# Shaping a minibinder against the acetylase RimI

The target is RimI from Allokutzneria, an acetylase of ribosomal protein S18; the sequence used may represent a single domain.

Target sequence: MDIRRAGPDDWEQYRDIRLAALAEAPYAFGSTLAREQPFTETQWRDRLSRGATFLGYLSGTACALASGTSSHELVSVWAAPSARGTGLAAAVVEAVLAWAAPSPMTMWVAEDNTAAIRFYVRLGFSFTGDRAPLPSDPSRHELSMRRSPPASS

Its binding site combined an arginine-rich helical surface, strands bearing acidic and aromatic side chains, and the adjoining loops. A 70-residue minibinder met it with helix 2, helix 3 and a C-terminal tail.

Starting binder: SLEEIAERLEELAERVERREGTEKELADELEELEREFVRERGTPREVRRVRNAIREVRYVLAVFYGMPEY

Structure prediction before any mutation:
């Protein structure tokens, strides 16, 4: 198991796993495989220049990703079916948390996604009390969670 | 202020929906506003407004330009 921060020069690996996520879960994202498939090298490199993106590897293959934004929000968490249950998803999320330290990290999770909520609770996230409609489906809601940094300088 | 940041984010979301700008220009504006946000303080209500506005910009970027979403 190996975790790496992706820089602009890793754009091909990032593109491949991002497109795999869109293909695997087409209704879980606001974007589509068809929209992103024709993106240029420059566009992929630009994405990796913002915030921080981490890739998780099994046997040399990128199978998981997570990103932190410049507002210190956890986004784009995905693990391939082959990597689920291996701890790789937790490892990439922990890398994002380490990148943002000592700042707290926030995120949004669908309130009906109990497995994801349990996953984030085990990683030290707790609910903030904020709740909002899901933009793509306002009949569903998301809950905000936050993980505070450890008490250290 | 957080109120000004929220208003700028809300206007940015409208510009994304109207395709007024390149992906790079619009994503760079979002990132600058995100950096301003983490440097500001405010009430929980003000913070929530900004966070909701960021959510909306990220959502419309994903729909119209293929940006990552949460």
């Amino acid at each position: 198991m190996d975790i790496r921060r992706a820089g602009p020069d890793d754009w091909e690996q990032y593109r491949d796993i991002r497109l795999a996520a869109l293909a695997e879960a087409p209704y879980a994202f606001g974007s589509t495989l068809a929209r992103e498939q024709p993106f240029t090298e420059t566009q992929w490199r630009d994405r990796l220049s913002r915030g921080a993106t981490f890739l998780g590897y099994l046997s040399g293959t990128a199978c998981a990703l997570a990103s932190g934004t410049s507002s210190h929000e956890l986004v784009s968490v995905w693990a391939a079916p082959s990597a689920r249950g291996t701890g790789l998803a937790a490892a990439v999320v922990e890398a994002v948390l380490a990148w943002a330290a000592p700042s707290p990290m926030t995120m949004w999770v669908a309130e009906d996604n109990t497995a994801a909520i349990r996953f984030y609770v085990r990683l030290g996230f707790s609910f903030t009390g904020d709740r909002a409609p899901l933009p793509s489906d306002p009949s569903r809601h998301e809950l905000s969670m936050r993980r505070s940094p450890p008490a250290s300088s | 202020s957080l109120e000004e940041i929220a208003e700028r984010l809300e206007e940015l979301a409208e510009r994304v929906e109207r395709r007024e700008g390149t992906e790079k220009e619009l994503a760079d504006e979002l990132e600058e506003l995100e950096r301003e946000f983490v440097r500001e303080r405010g009430t929980p209500r003000e913070v929530r407004r900004v966070r909701n506005a960021i959510r909306e910009v990220r959502y419309v970027l994903a729909v119209f330009y293929g940006m990552p979403e949460y």

All structures and binding effects described here, however plausible, were computed rather than measured. Each candidate was made from the best design so far and compared with it.

## The tail and the two contacting helices

The first candidate, F64→K + Y70→D, was superior by the score, and both replacements were carried forward. Binder F64 had grazed target R35, and Y70 had rested against target V75 and W108. Neither new residue held a steady contact, so the contacts did not explain the gain.

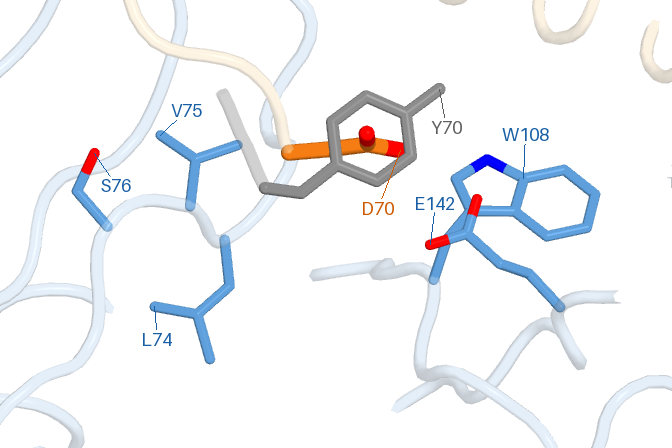
Y70→D near target V75 and W108, with the old side chain gray, the new one orange and target residues blue. These views use one predicted model apiece and draw its polar contacts as dashes; a bond that most other predictions lack is treated as absent in the text.

E34→L + R51→N + R55→Q + P68→V came out far inferior and could not be placed reliably on the target. Binder R51 had formed salt bridges with target E73 and D130, and binder R55 with target E142, while both lay against target W108. Shorter, neutral amides probably suited this acidic patch poorly, although no single replacement could be blamed.

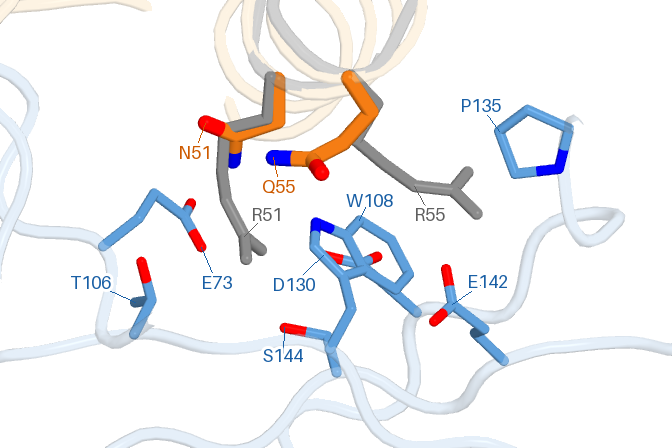
R51→N and R55→Q, overlaid on the earlier pose beside target E73, W108, D130 and E142.

With F37→E + E69→A, the score was again far inferior, and the binding mode was uncertain. Binder F37 had leaned on target S71, whereas binder E69 had no steady partner at this stage. That pointed tentatively to the exchange of an aromatic ring for a charge.

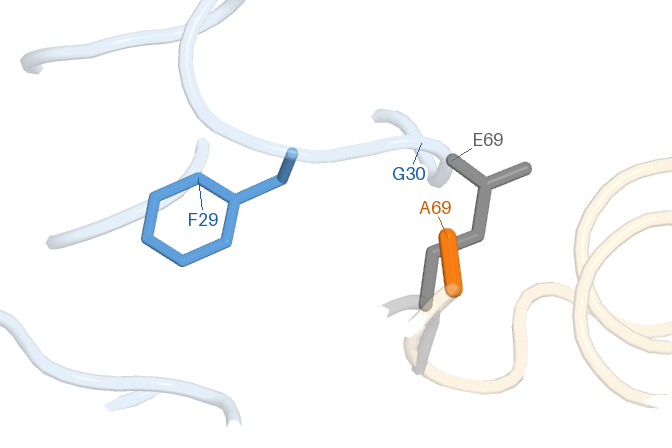
E69→A, overlaid on the earlier pose near target F29 and G30.

## Around target R50, S70 and the neighboring strands

D28→A + E31→L proved far inferior by the score. Binder D28 had formed a salt bridge with target R50, and binder E31 had hydrogen-bonded to target S70 and the G51 backbone. Alanine lost contact, and leucine only brushed target S70. Nonpolar side chains cannot make those bonds, which likely accounted for the drop.

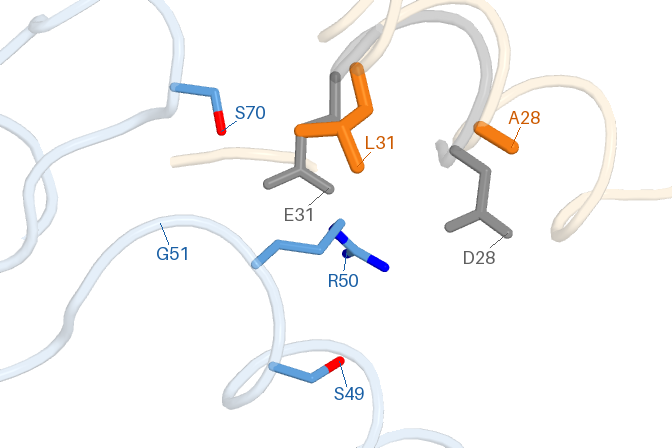
D28→A and E31→L beside target R50, G51 and S70.

The pair E23→Y + P68→A was also far inferior, yielding no dependable model of the complex. Binder E23 had hydrogen-bonded to target Q43, while P68 had no lasting contact. A bulky tyrosine may have fitted badly, or removing proline may have loosened the tail.

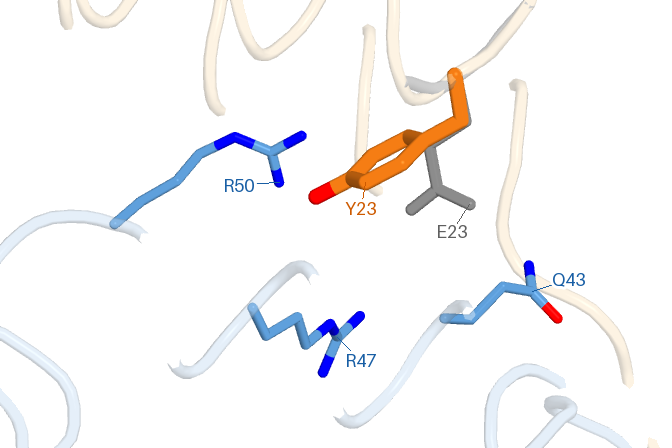
E23→Y, overlaid on the earlier pose near target Q43, R47 and R50.

I54→L + P68→I left the score essentially level and was not kept. Binder position 54 skimmed target S71 with either side chain, and I68 only just reached target R18 and R47. Proline at 68 was thus dispensable in this setting.

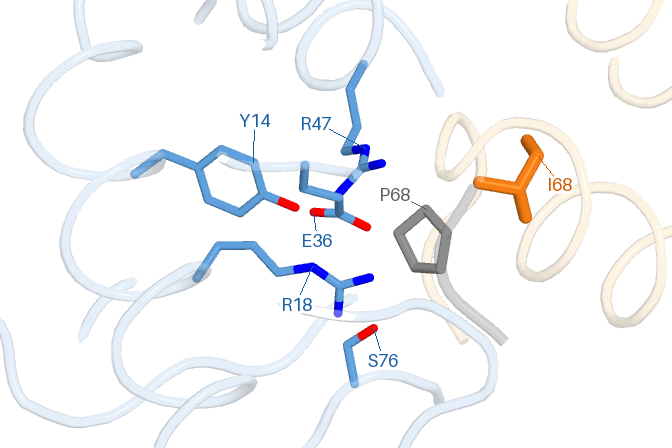
P68→I with target R18, R47 and their neighbors.

E31→K + R51→K gave a far inferior candidate whose placement was unresolved. The first replacement put a positive charge where an acid had faced target R50. The second kept its charge but gave up arginine's broad guanidinium group, which had engaged target E73, D130 and S144. Either could have been costly.

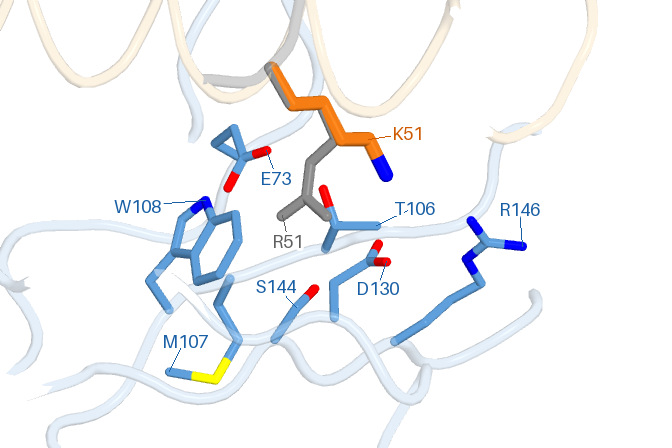
R51→K, overlaid on the earlier pose among target E73, W108, D130 and S144.

By the score, A27→T + R58→L was inferior. Threonine still sat against target R50, but leucine lost the arginine's contact with target T69. Binder E31 also lost its bond to the target G51 backbone, and binder R51 its salt bridge to target D130, suggesting a disturbance beyond the replaced residues.

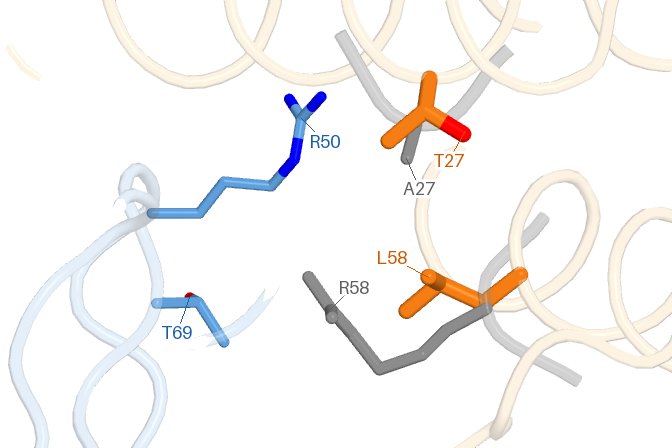
A27→T and R58→L with target R50 and T69.

D28→E + R35→N + V38→H + Y59→H turned out far inferior, with no trustworthy pose to inspect. Binder V38 had nestled against target S71 and H72, and binder Y59 against target P135 and S136. Histidines might have fitted these spots less well, and a longer acid might have strained the bridge to target R50, but the effects could not be separated.

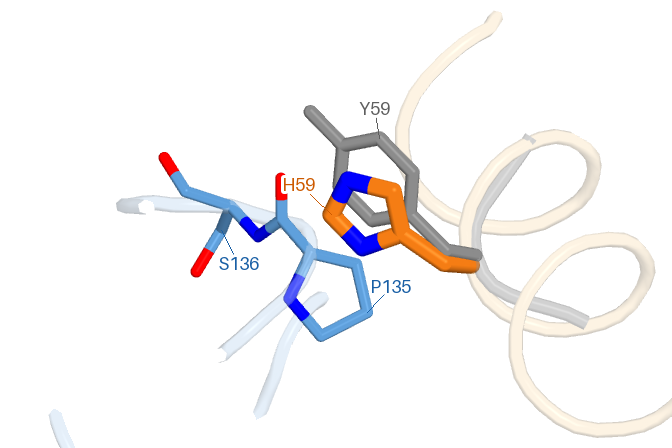
Y59→H, overlaid on the earlier pose beside target P135 and S136.

## The target's G30 loop and nearby helices

A27→L + A62→L was superior by the score and became the best design so far. Binder A62 had hardly reached target R35, whereas leucine lay against target G30, S31 and R35. Binder L27 kept the contact with target R50, to which binder E31 gained a salt bridge, and binder M67 settled against target F39 and R47. The larger nonpolar side chains plausibly filled spare room, though neither was tested alone.

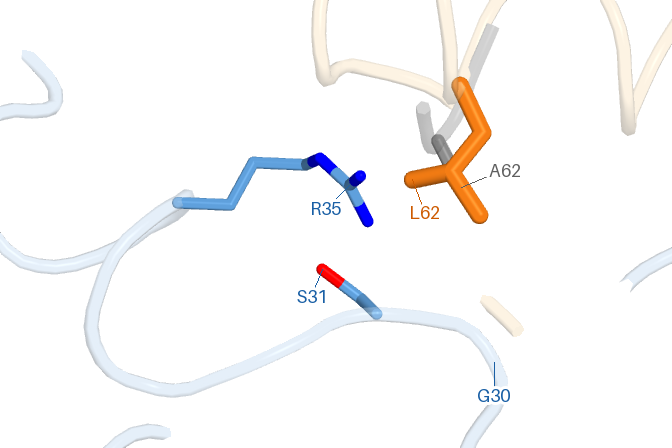
A62→L beside target G30, S31 and R35.

The combination D28→N + G66→A + P68→V + D70→S was far inferior. In the best design so far, binder D70 had come to form a salt bridge with target R18 and hydrogen bonds to the backbone of target G30 and S31. Serine kept none of these, and binder N28 offered target R50 a hydrogen bond in place of a salt bridge. The binder shifted, and its L62 left the loop, consistent with the two acids having served as anchors.

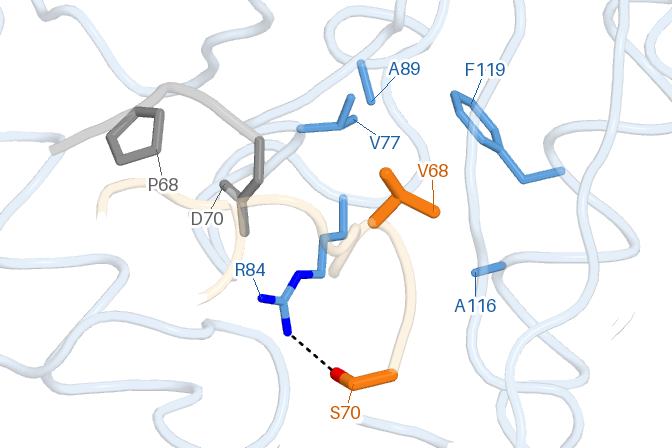
D70→S and P68→V, with the old binder overlaid on the new pose near target V77, R84 and F119.

K24→F + R35→K + E40→N + E69→N earned a superior score, and all four were retained. Binder K24 had held a positive charge near target R50; phenylalanine removed it and lay along target T42, Q43 and D46. Binder K35 made fuller contact with target S70, while N40 had no steady partner. Binder N69 preserved the hydrogen bonds to target Y14, S67 and S76 that the glutamate had by then acquired. Less repulsion and better packing at position 24 offered a reasonable, unisolated explanation.

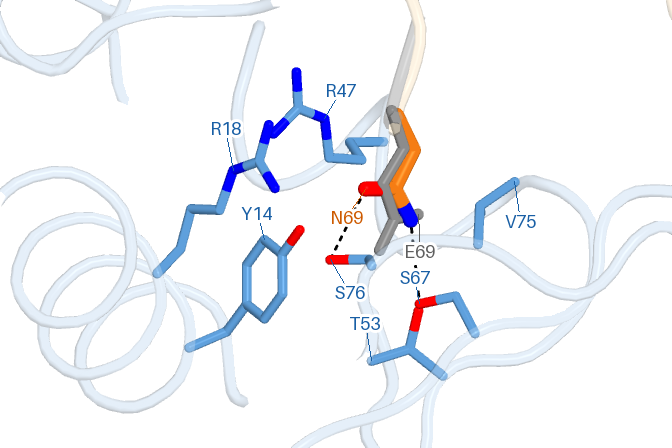
E69→N among target Y14, R47, S67 and S76.

## The acidic patch and the tail's polar contacts

R51→Y + M67→N scored as inferior. Tyrosine still touched target E73 and T106, but lost the arginine's salt bridges and its hydrogen bond to target S144. Binder N67 gained a hydrogen bond to target R47, while binder P68 lost its own. Aromatic packing seemed a poor substitute for charge pairing, though the tail may have contributed.

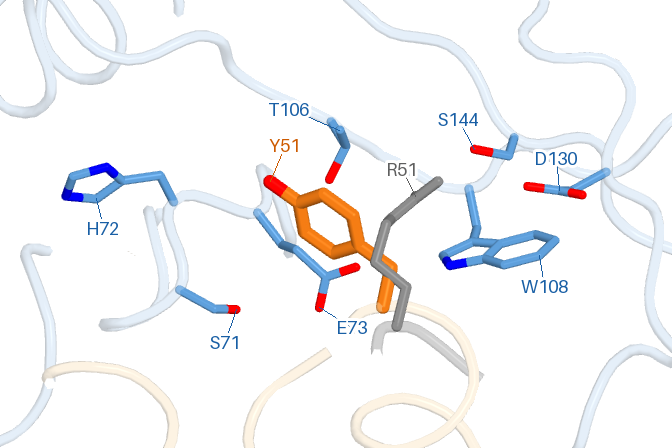
R51→Y among target E73, T106, D130 and S144.

For L27→Q + L62→S + N69→H + D70→F, the result was far inferior. Binder Q27 and S62 kept only glancing contacts with target R50 and R35, respectively. The tail's new rings reproduced neither its hydrogen bonds nor its salt bridge to target R18, and the binder moved. Losing nonpolar packing and polar anchoring together was probably too much.

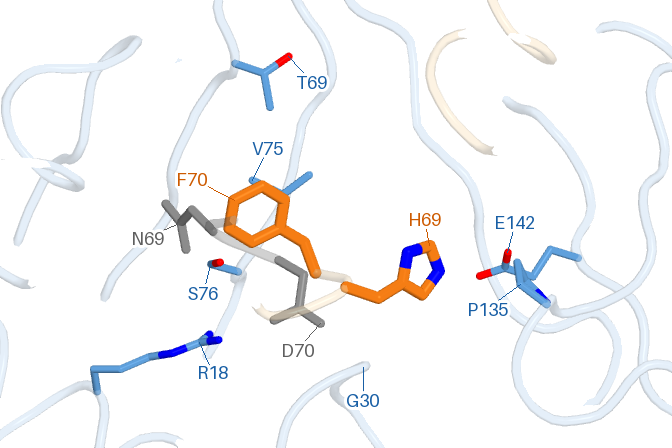
N69→H and D70→F near target R18, G30, V75 and S76.

D28→N + R55→V was far inferior by the score. Asparagine again reduced the salt bridge with target R50 to a hydrogen bond. Valine still met target W108 but no longer reached E142, P135 or the P133 backbone. The rest of the interface held, which implicated these local losses without showing which mattered more.

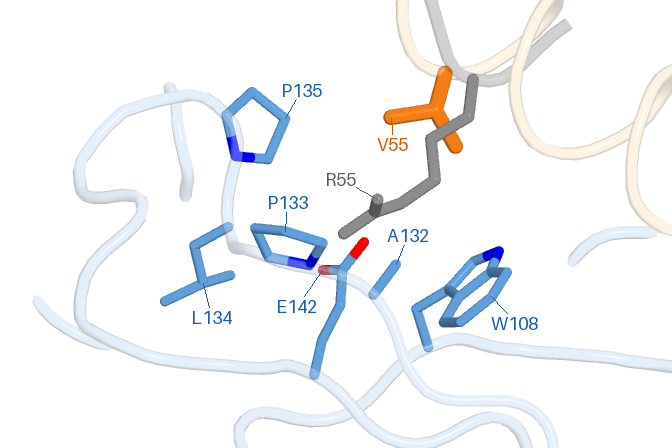
R55→V beside target W108, P133, P135 and E142.

A far inferior score also followed R48→W + N52→D + L62→F + N69→H. Tryptophan touched target D130 without the former salt bridge, and binder D52 added an acid with no steady partner. Phenylalanine met target R35 but not G30 or S31, and histidine lost the hydrogen bonds of binder N69. Extra bulk apparently did not make up for lost fit and charge.

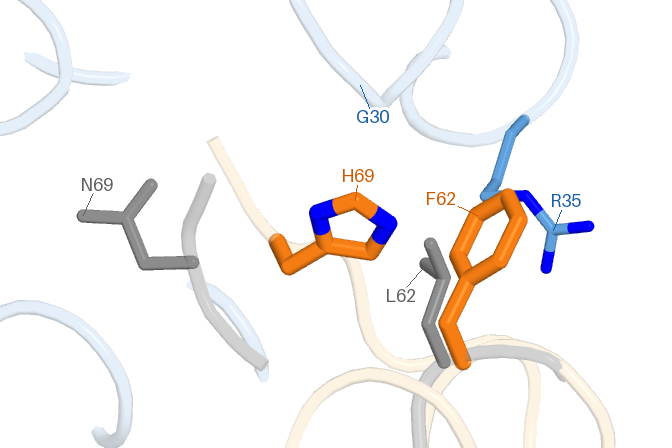
L62→F and N69→H, with the old binder overlaid on the new pose near target G30 and R35.

The candidate Y59→F + N69→S was inferior by the score. Phenylalanine stayed against target P135 but, lacking the hydroxyl, lost the hydrogen bond to its backbone. Serine held no steady contact, perhaps being too short to reach target Y14, S67 and S76. Both replacements removed polar bonds, so either might have been responsible.

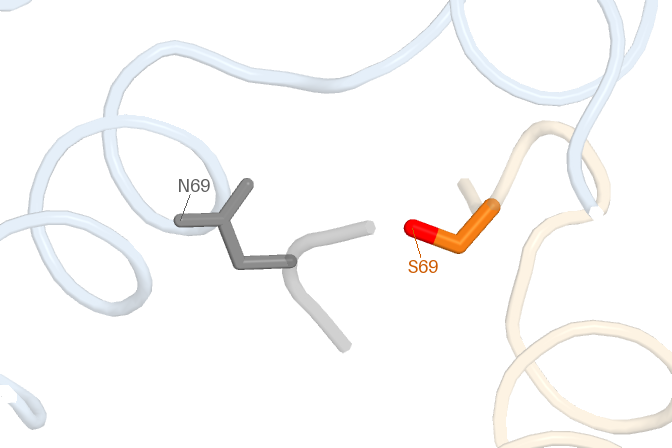
N69→S, with the old binder overlaid on the new pose.

## The whole interface

The overall best design carried K24→F + A27→L + R35→K + E40→N + A62→L + F64→K + E69→N + Y70→D. It was far superior to the start by the score, and its interface was predicted with confidence.

Final binder: SLEEIAERLEELAERVERREGTEFELLDELEELEKEFVRNRGTPREVRRVRNAIREVRYVLLVKYGMPND

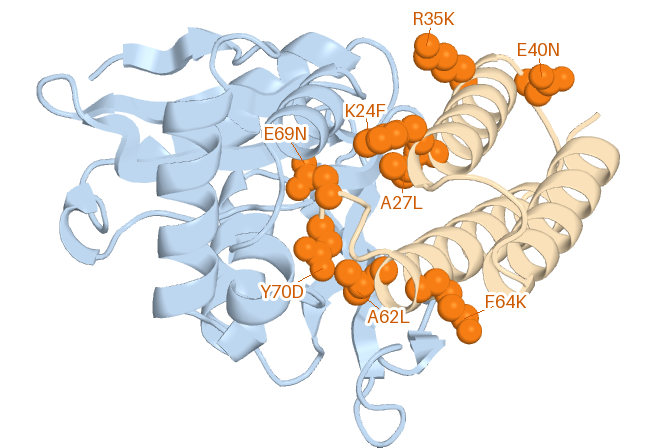
The final complex, with the target pale blue, the binder pale orange and side chains that differ from the start as orange spheres.

The predictions favored a binder that matched two oppositely charged patches. On helix 2, that meant acids at 28 and 31 facing target R50. On helix 3, it meant arginines at 48, 51 and 55 for target E73, D130 and E142, the latter two arginines also covering target W108.

Around these, the models preferred phenylalanine at binder position 24, leucines at 27 and 62, and tyrosine at 59. In the tail, they favored a hydrogen-bonding residue at 69, where asparagine and glutamate both served, and aspartate at 70 for target R18 and the G30 loop.

They argued against neutralizing the paired charges, placing lysine near target R50, or putting rings at 69 and 70. Because every candidate combined replacements, these preferences for individual positions remained inferences.